# A nanobody against a Limnohabitans helix-hairpin-helix protein

The target is a helix-hairpin-helix domain-containing protein from Limnohabitans sp.

Target sequence: MKHHFALGLMLAAFGSGAQTVDIAQAREIDLDGLRGLGPATTRRILEERERQPFRDWKDLMKRTPGMGPKKASQLSEQGLRVQGQTYPPSRAH

Starting nanobody, numbered sequentially along the chain: QVQLQESGGGLVQAGDSLRLSCAASGRTFSIIFVGWFRQAPGKEREFVAGINWSDGYTHYADFVKGRFTISRDNVKNTVYLQMNSLKPEDTAVYYCAAYDVDVDDGDDDDYDYWGQGTQVTVSS

Predicted starting complex, target first:
Amino acid sequence: MKHHFALGLMLAAFGSGAQTVDIAQAREIDLDGLRGLGPATTRRILEERERQPFRDWKDLMKRTPGMGPKKASQLSEQGLRVQGQTYPPSRAH
Amino acid sequence: QVQLQESGGGLVQAGDSLRLSCAASGRTFSIIFVGWFRQAPGKEREFVAGINWSDGYTHYADFVKGRFTISRDNVKNTVYLQMNSLKPEDTAVYYCAAYDVDVDDGDDDDYDYWGQGTQVTVSS
């Protein structure tokens, strides 16, 4: 059950391009690796995800205090995705 | 409801500059991002550049390569796209689009408001 101590070293495994993680599958350690997320925000994200999956970036921002557009921009540039999409969405229908 | 109106398109020569404007009107207080897309005949619409409404954080597609600059005037509710060193491959209809945090129409990644488009034609 306790495995959170071993996970902090995996992010240095290879120097491929930008790594992405979708909020739906992000572990606490993945979120902790993002600059601009503090422990309280990470905890809130995980709690809100348990209640209901995030549908899009708007939903993430609405349910996560302190997650404004600049923060979303910066997190997306670090590889965070919601339903596979960047903030802002780069594809238009 | 929000309306977006593009202006500033036209016919220019390669190497010329144009400035596009996107004026937003209506209930704009929940808009969080305004972006430019372009669509050439027979091609899919593609992101060009955009800016966060309130904080001014900018985003550029890789193909822009520093030739285009986005800016905003929140007093006039207008976003500008300065396009320098234009090339024939920049020929397209340019659309302004807005992302509104309060609109939830069930479309996960679509922009909520679109302008009618403005034609940019760059001749060699």

All structures and binding effects described here come from computational prediction, not from experiments.

## CDR3 and the target's C-terminal tail

Bearing the Y111->L substitution, the binder is predicted to bind far less strongly than the starting design. In CDR3, Y111 lies against the target's P89 and hydrogen-bonds to its backbone. Leucine is hydrophobic but has neither the flat ring nor the hydroxyl, and the model can no longer place the binder reliably. Either loss could be responsible.

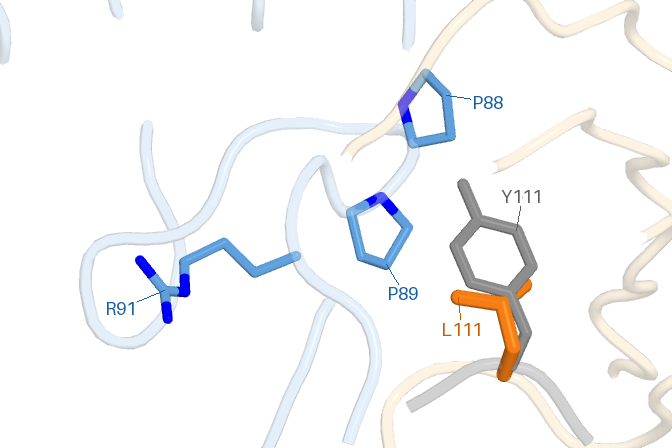
Y111->L near target P88, P89 and R91, with the old side chain in gray, the new one in orange and target residues in blue. The close-ups each come from a single predicted structure, whose polar contacts are dashed; the description keeps to bonds found in a majority of the models.

Predicted binding improves after D110->I, one position earlier in the loop. The aspartate touches only the target's H93, whereas isoleucine lies along P89, R91, A92 and H93 and forms a main-chain hydrogen bond with A92. The binder's framework residue F37 also reaches target R91, although binder I32 loses target Y87 and binder D109 loses target Q85. A branched hydrocarbon probably suits the proline ring and neighboring aliphatic groups better than a carboxylate does, letting the tail settle against the nanobody. This variant becomes the parent sequence.

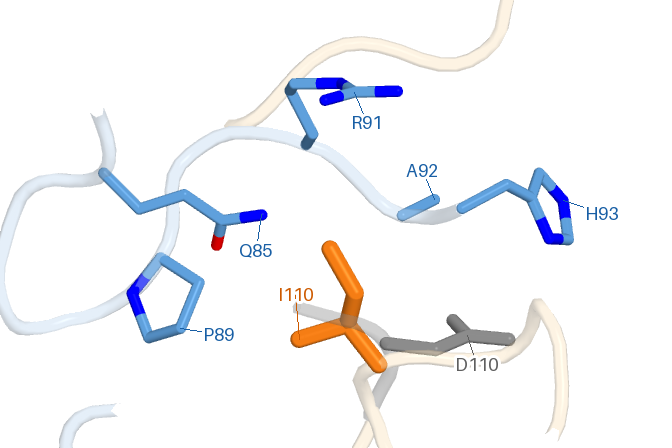
D110->I with target Q85, P89, R91, A92 and H93.

With Y111->R, the binder likely ranks far below the parent sequence. Arginine could in principle donate the hydrogen bond that tyrosine gives to the target's P89, but no dependable complex emerges. Its flexibility and positive charge may be a poor substitute for a rigid ring in a region that includes the target's K58 and R91.

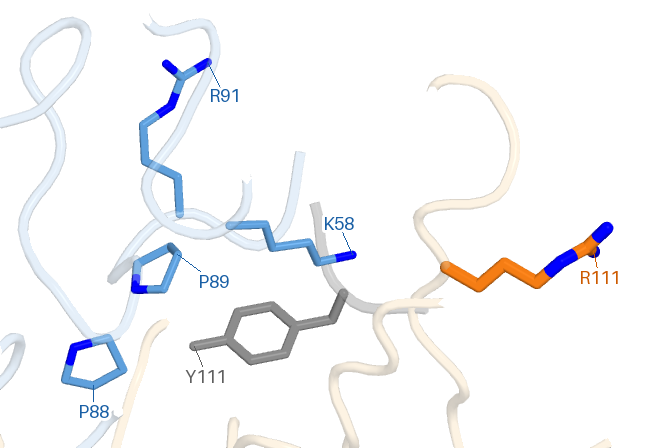
Y111->R laid onto the earlier design's pose, with target K58, P88, P89 and R91.

Put simply, Y99->F is expected to make this binder stick much less tightly. Y99, also in CDR3, contacts the target's K58, Y87 and P89, linking a helix to the tail. Phenylalanine keeps K58 and Y87 but loses P89, while binder H59 picks up a contact with target Y87. Only a hydroxyl has been removed, so it may help position the ring, though the contact changes look small for so large a penalty.

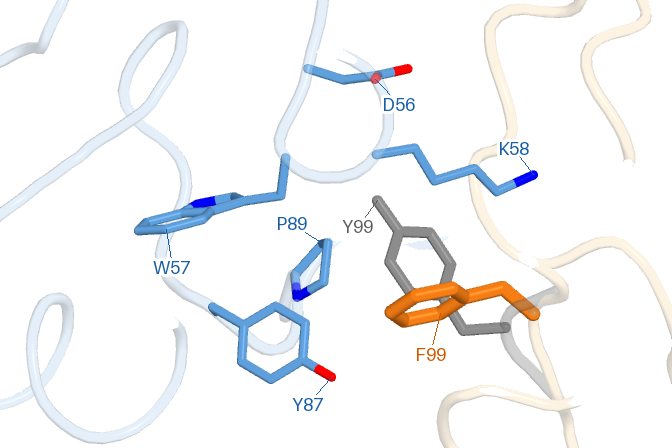
Y99->F with target D56, W57, K58, Y87 and P89.

## CDR2 and the helix from P69 to E77

Carrying Y57->K, the binder has a weaker predicted hold on the target. In CDR2, Y57 stretches across the target's K70, S73, Q74 and E77 and hydrogen-bonds to E77. Lysine forms a salt bridge with E77 but otherwise touches only S73. Its neighbors suffer too: binder N52 lets go of target P69, and binder D55 loses its hydrogen bond to the target's K70 backbone. An exposed charge pair apparently cannot replace a broad ring that covers the helix and steadies the loop.

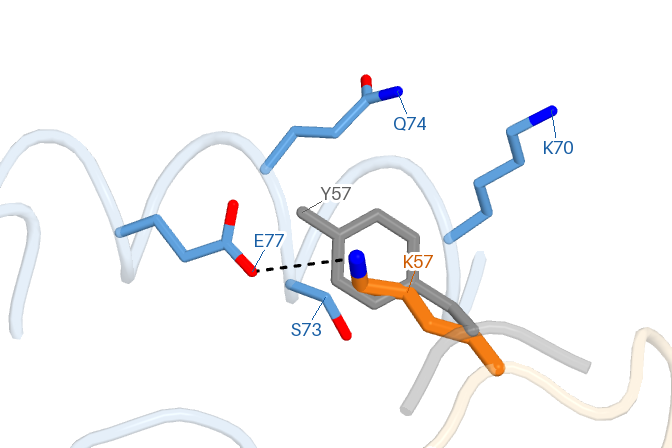
Y57->K with target K70, S73, Q74 and E77.

## CDR3 beside K58 and P89

Computed binding remains comparable after V103->A. The binder's V103 hydrogen-bonds to the target's K58 through its main chain, while alanine only grazes that lysine. Meanwhile, binder D105 gains a salt bridge with target R55, which may offset the loss. The valine side chain seems dispensable, but with no net gain the parent sequence keeps it.

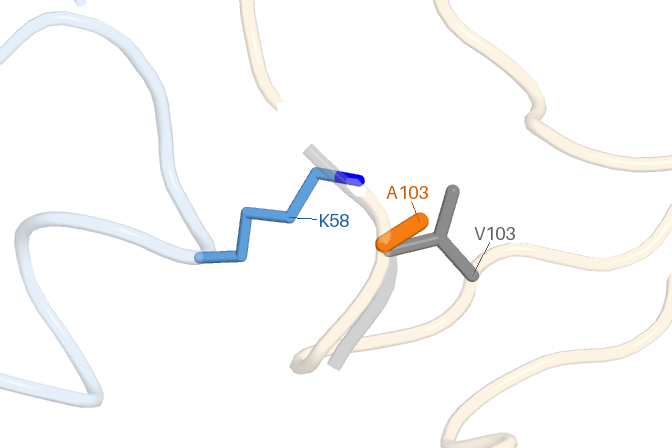
V103->A with target K58.

With Y111->F, the binder is predicted to fall well below the parent sequence. The phenyl ring still rests against the target's P89, but the hydrogen bond to that residue's backbone is gone. This comparison isolates the hydroxyl and suggests that ring contact alone is insufficient. Proline has no backbone NH, so its carbonyl needs a donor from the binder.

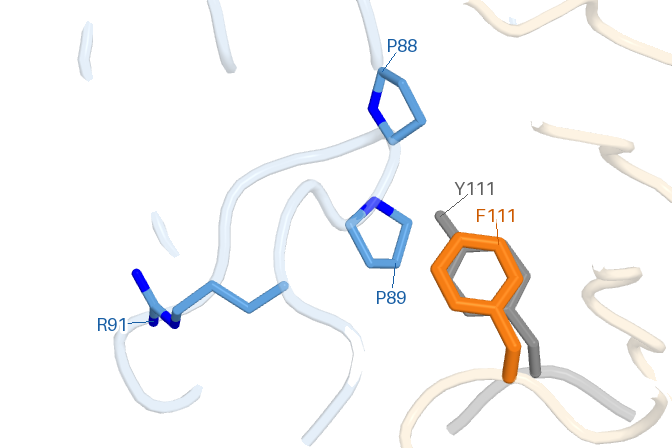
Y111->F with target P88, P89 and R91.

## The CDR2 turn at K70

D55->T is predicted to loosen the binder's grip greatly. The binder's D55 touches the target's K70 and hydrogen-bonds to its backbone near the start of a helix, where exposed NH groups commonly welcome a carboxylate. Threonine is neutral and branches close to the main chain, so it may be unable to fill that role. The model finds no trustworthy binding arrangement for this variant.

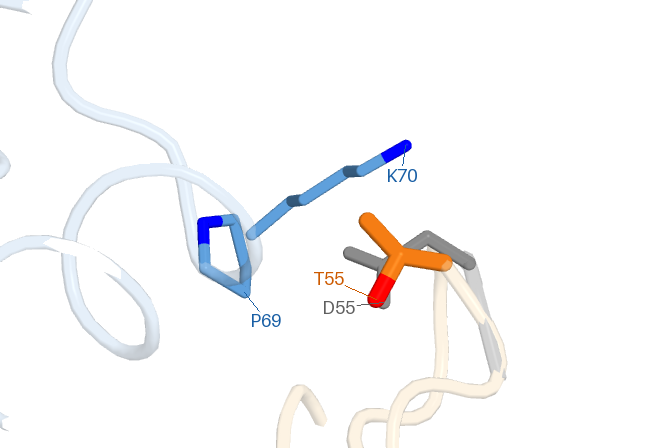
D55->T laid onto the earlier design's pose, with target P69 and K70.

Bearing D55->N, the binder is also predicted to bind much less strongly, and its placement is again uncertain. Asparagine is nearly the same shape as aspartate and can still accept a hydrogen bond. That points to the negative charge as important, plausibly because it complements both the start of the helix and the target's K70 side chain.

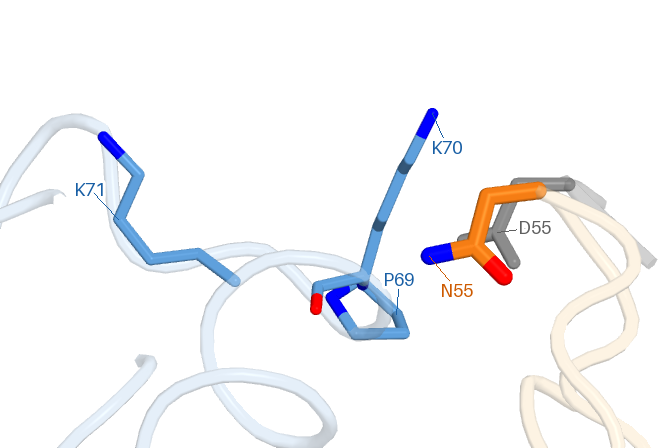
D55->N laid onto the earlier design's pose, with target P69, K70 and K71.

## Both flanks of CDR3

Modelled binding deteriorates sharply after I110->H. The binder's I110 fits along the target's P89, R91, A92 and H93, whereas histidine yields no reliable complex to inspect. Together with the original aspartate, this suggests that the site prefers an aliphatic side chain to a polar one. The main-chain bond to A92 probably depends on that fit.

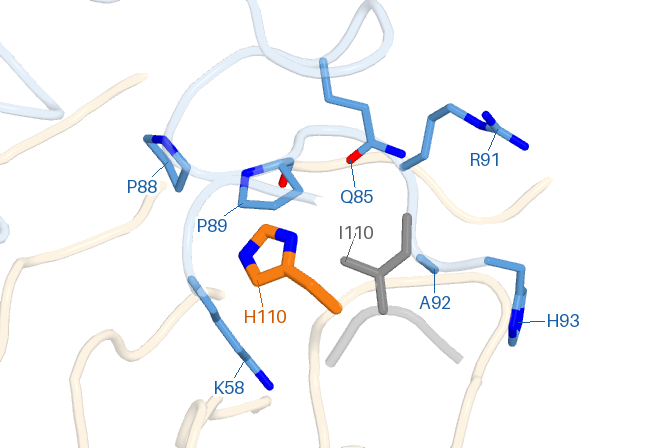
I110->H laid onto the earlier design's pose, with target K58, Q85, P88, P89, R91, A92 and H93.

With D100->R, the binder likely ranks far beneath the parent sequence, and the model cannot settle on how it docks. The binder's D100 bonds to the target's K58 through its main chain, which arginine also has, so the contacts do not explain the result. The aspartate may help shape CDR3, or reversing its charge may be unfavorable near a basic part of the target.

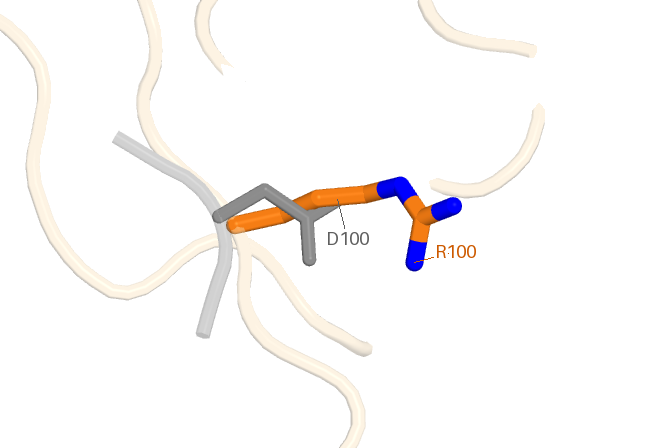
D100->R laid onto the earlier design's pose, with no target residue close enough to be drawn.

In the prediction, Y111->N makes the binder stick far less tightly and leaves its position unresolved. Asparagine offers a hydrogen-bond donor but lacks tyrosine's reach and its broad surface against the target's P89. Taken with leucine, arginine and phenylalanine, it suggests that this position needs the ring and the hydroxyl together.

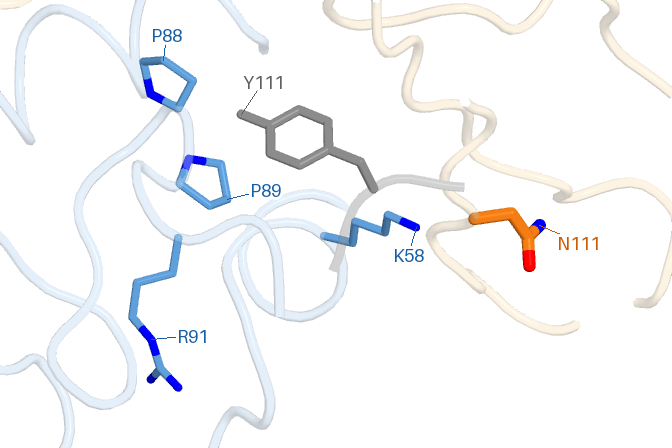
Y111->N laid onto the earlier design's pose, with target K58, P88, P89 and R91.

## CDR2 around P69 and K70

Carrying D55->Y, the binder has a much lower predicted affinity, with no convincing docked arrangement. A bulky, neutral ring replaces the carboxylate that bonds to the target's K70 backbone. Crowding may contribute, but since the smaller threonine and asparagine also fare badly, loss of the charge is the simplest shared explanation.

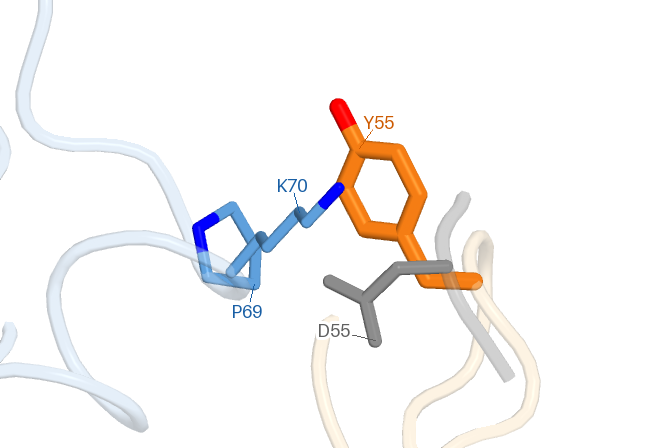
D55->Y with target P69 and K70.

Predicted binding declines after N52->G. The binder's N52 sits against the target's P69 and hydrogen-bonds to the P69 backbone, S73 and Y87, joining helix and tail. Glycine makes no lasting contact. Binder I32, D55 and Y57 also lose their packing against target P69, K70 and Q74, respectively, while binder I110 gains target Q85. The asparagine thus appears to organize the surrounding interface as well as making its own bonds.

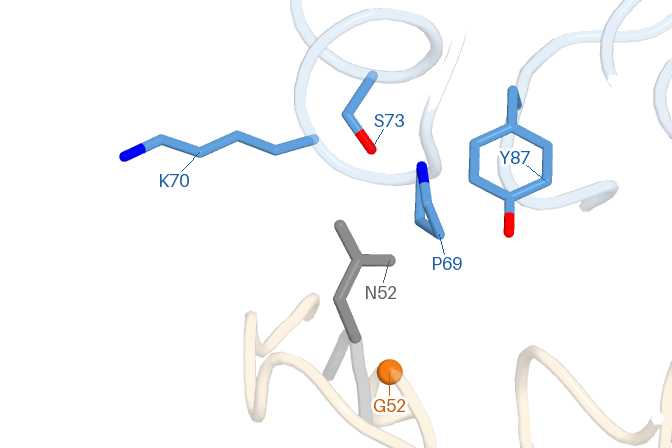
N52->G with target P69, K70, S73 and Y87.

## CDR3 near K62

With V101->A, the binder is predicted to rank above the parent sequence. The binder's V101 touches the target's K62, while alanine has no persistent target contact. Elsewhere, binder I32 in CDR1 regains its contact with target Y87, and binder N52 now packs against that ring too. Trimming a peripheral side chain may let the central residues seat more closely. This substitution joins D110->I in the new parent sequence.

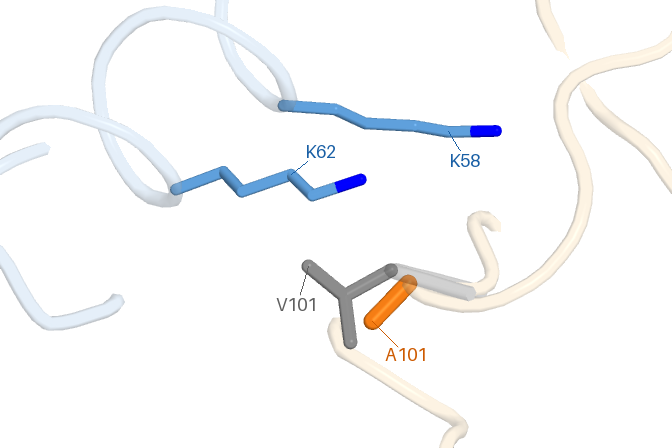
V101->A with target K58 and K62.

## CDR2 between P69 and Y87

N52->D is expected to make the binder stick much less tightly than that parent. Aspartate still touches the target's P69 and hydrogen-bonds to Y87, but it loses the bonds to S73 and the P69 backbone, along with the packing against Y87. Binder I32 loses target P69 and Y87, and binder D55 loses its bond to the K70 backbone. New contacts from binder Y99, D104 and I110 to the target's W57 backbone, R55 and Q85, respectively, do not compensate. The likely cause is that aspartate, like glycine, has no side-chain donor for the P69 carbonyl, and here it also brings a negative charge close to that oxygen.

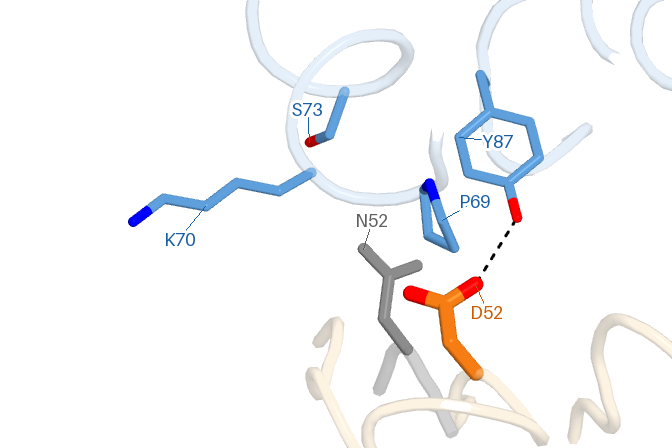
N52->D with target P69, K70, S73 and Y87.

## The complex and the target's preferences

The best design carries D110->I/V101->A. It is predicted to bind far better than the starting nanobody, and its interface is modelled with confidence.

Final sequence: QVQLQESGGGLVQAGDSLRLSCAASGRTFSIIFVGWFRQAPGKEREFVAGINWSDGYTHYADFVKGRFTISRDNVKNTVYLQMNSLKPEDTAVYYCAAYDADVDDGDDDIYDYWGQGTQVTVSS

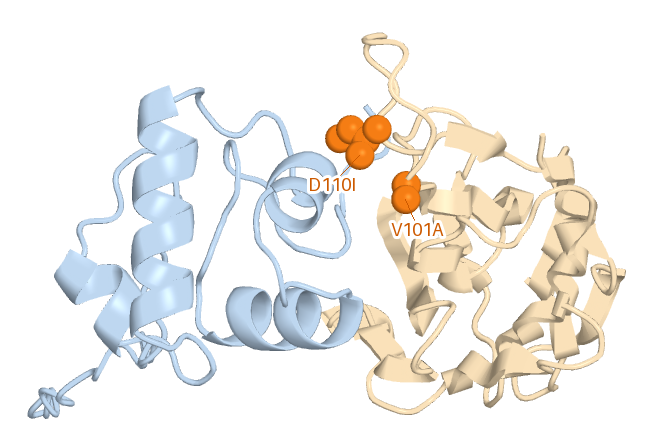
The whole final complex, with the target in pale blue, the binder in pale orange and the side chains that differ from the start as orange spheres.

Along the target's tail, the predictions favor an aliphatic side chain such as isoleucine at binder position 110, and tyrosines at 99 and 111 with their hydroxyls intact. Y111 bonds to the target's P89 backbone, and in the final model Y99 bonds to the K58 backbone. The binder's F33, F37, F47 and W114 also line the tail, although they remain untested.

Against the helix from P69 to E77, the predictions favor asparagine at binder position 52 as a donor, aspartate at 55 as a charged acceptor, and tyrosine at 57 for broad coverage. Near the target's K58 and K62, they favor keeping binder D100 and using a small residue at 101, while 103 accepts either valine or alanine. The binder's D104 and D112, also untested, retain salt bridges to target R55 and K58.

The changes to avoid, according to the models, are polar residues at 110, a positive charge at 57, 100 or 111, and loss of the side chain at 52. Seemingly conservative swaps deserve equal caution: tyrosine to phenylalanine at 99 or 111, and exchanging aspartate and asparagine at 52 or 55, all carry large predicted penalties.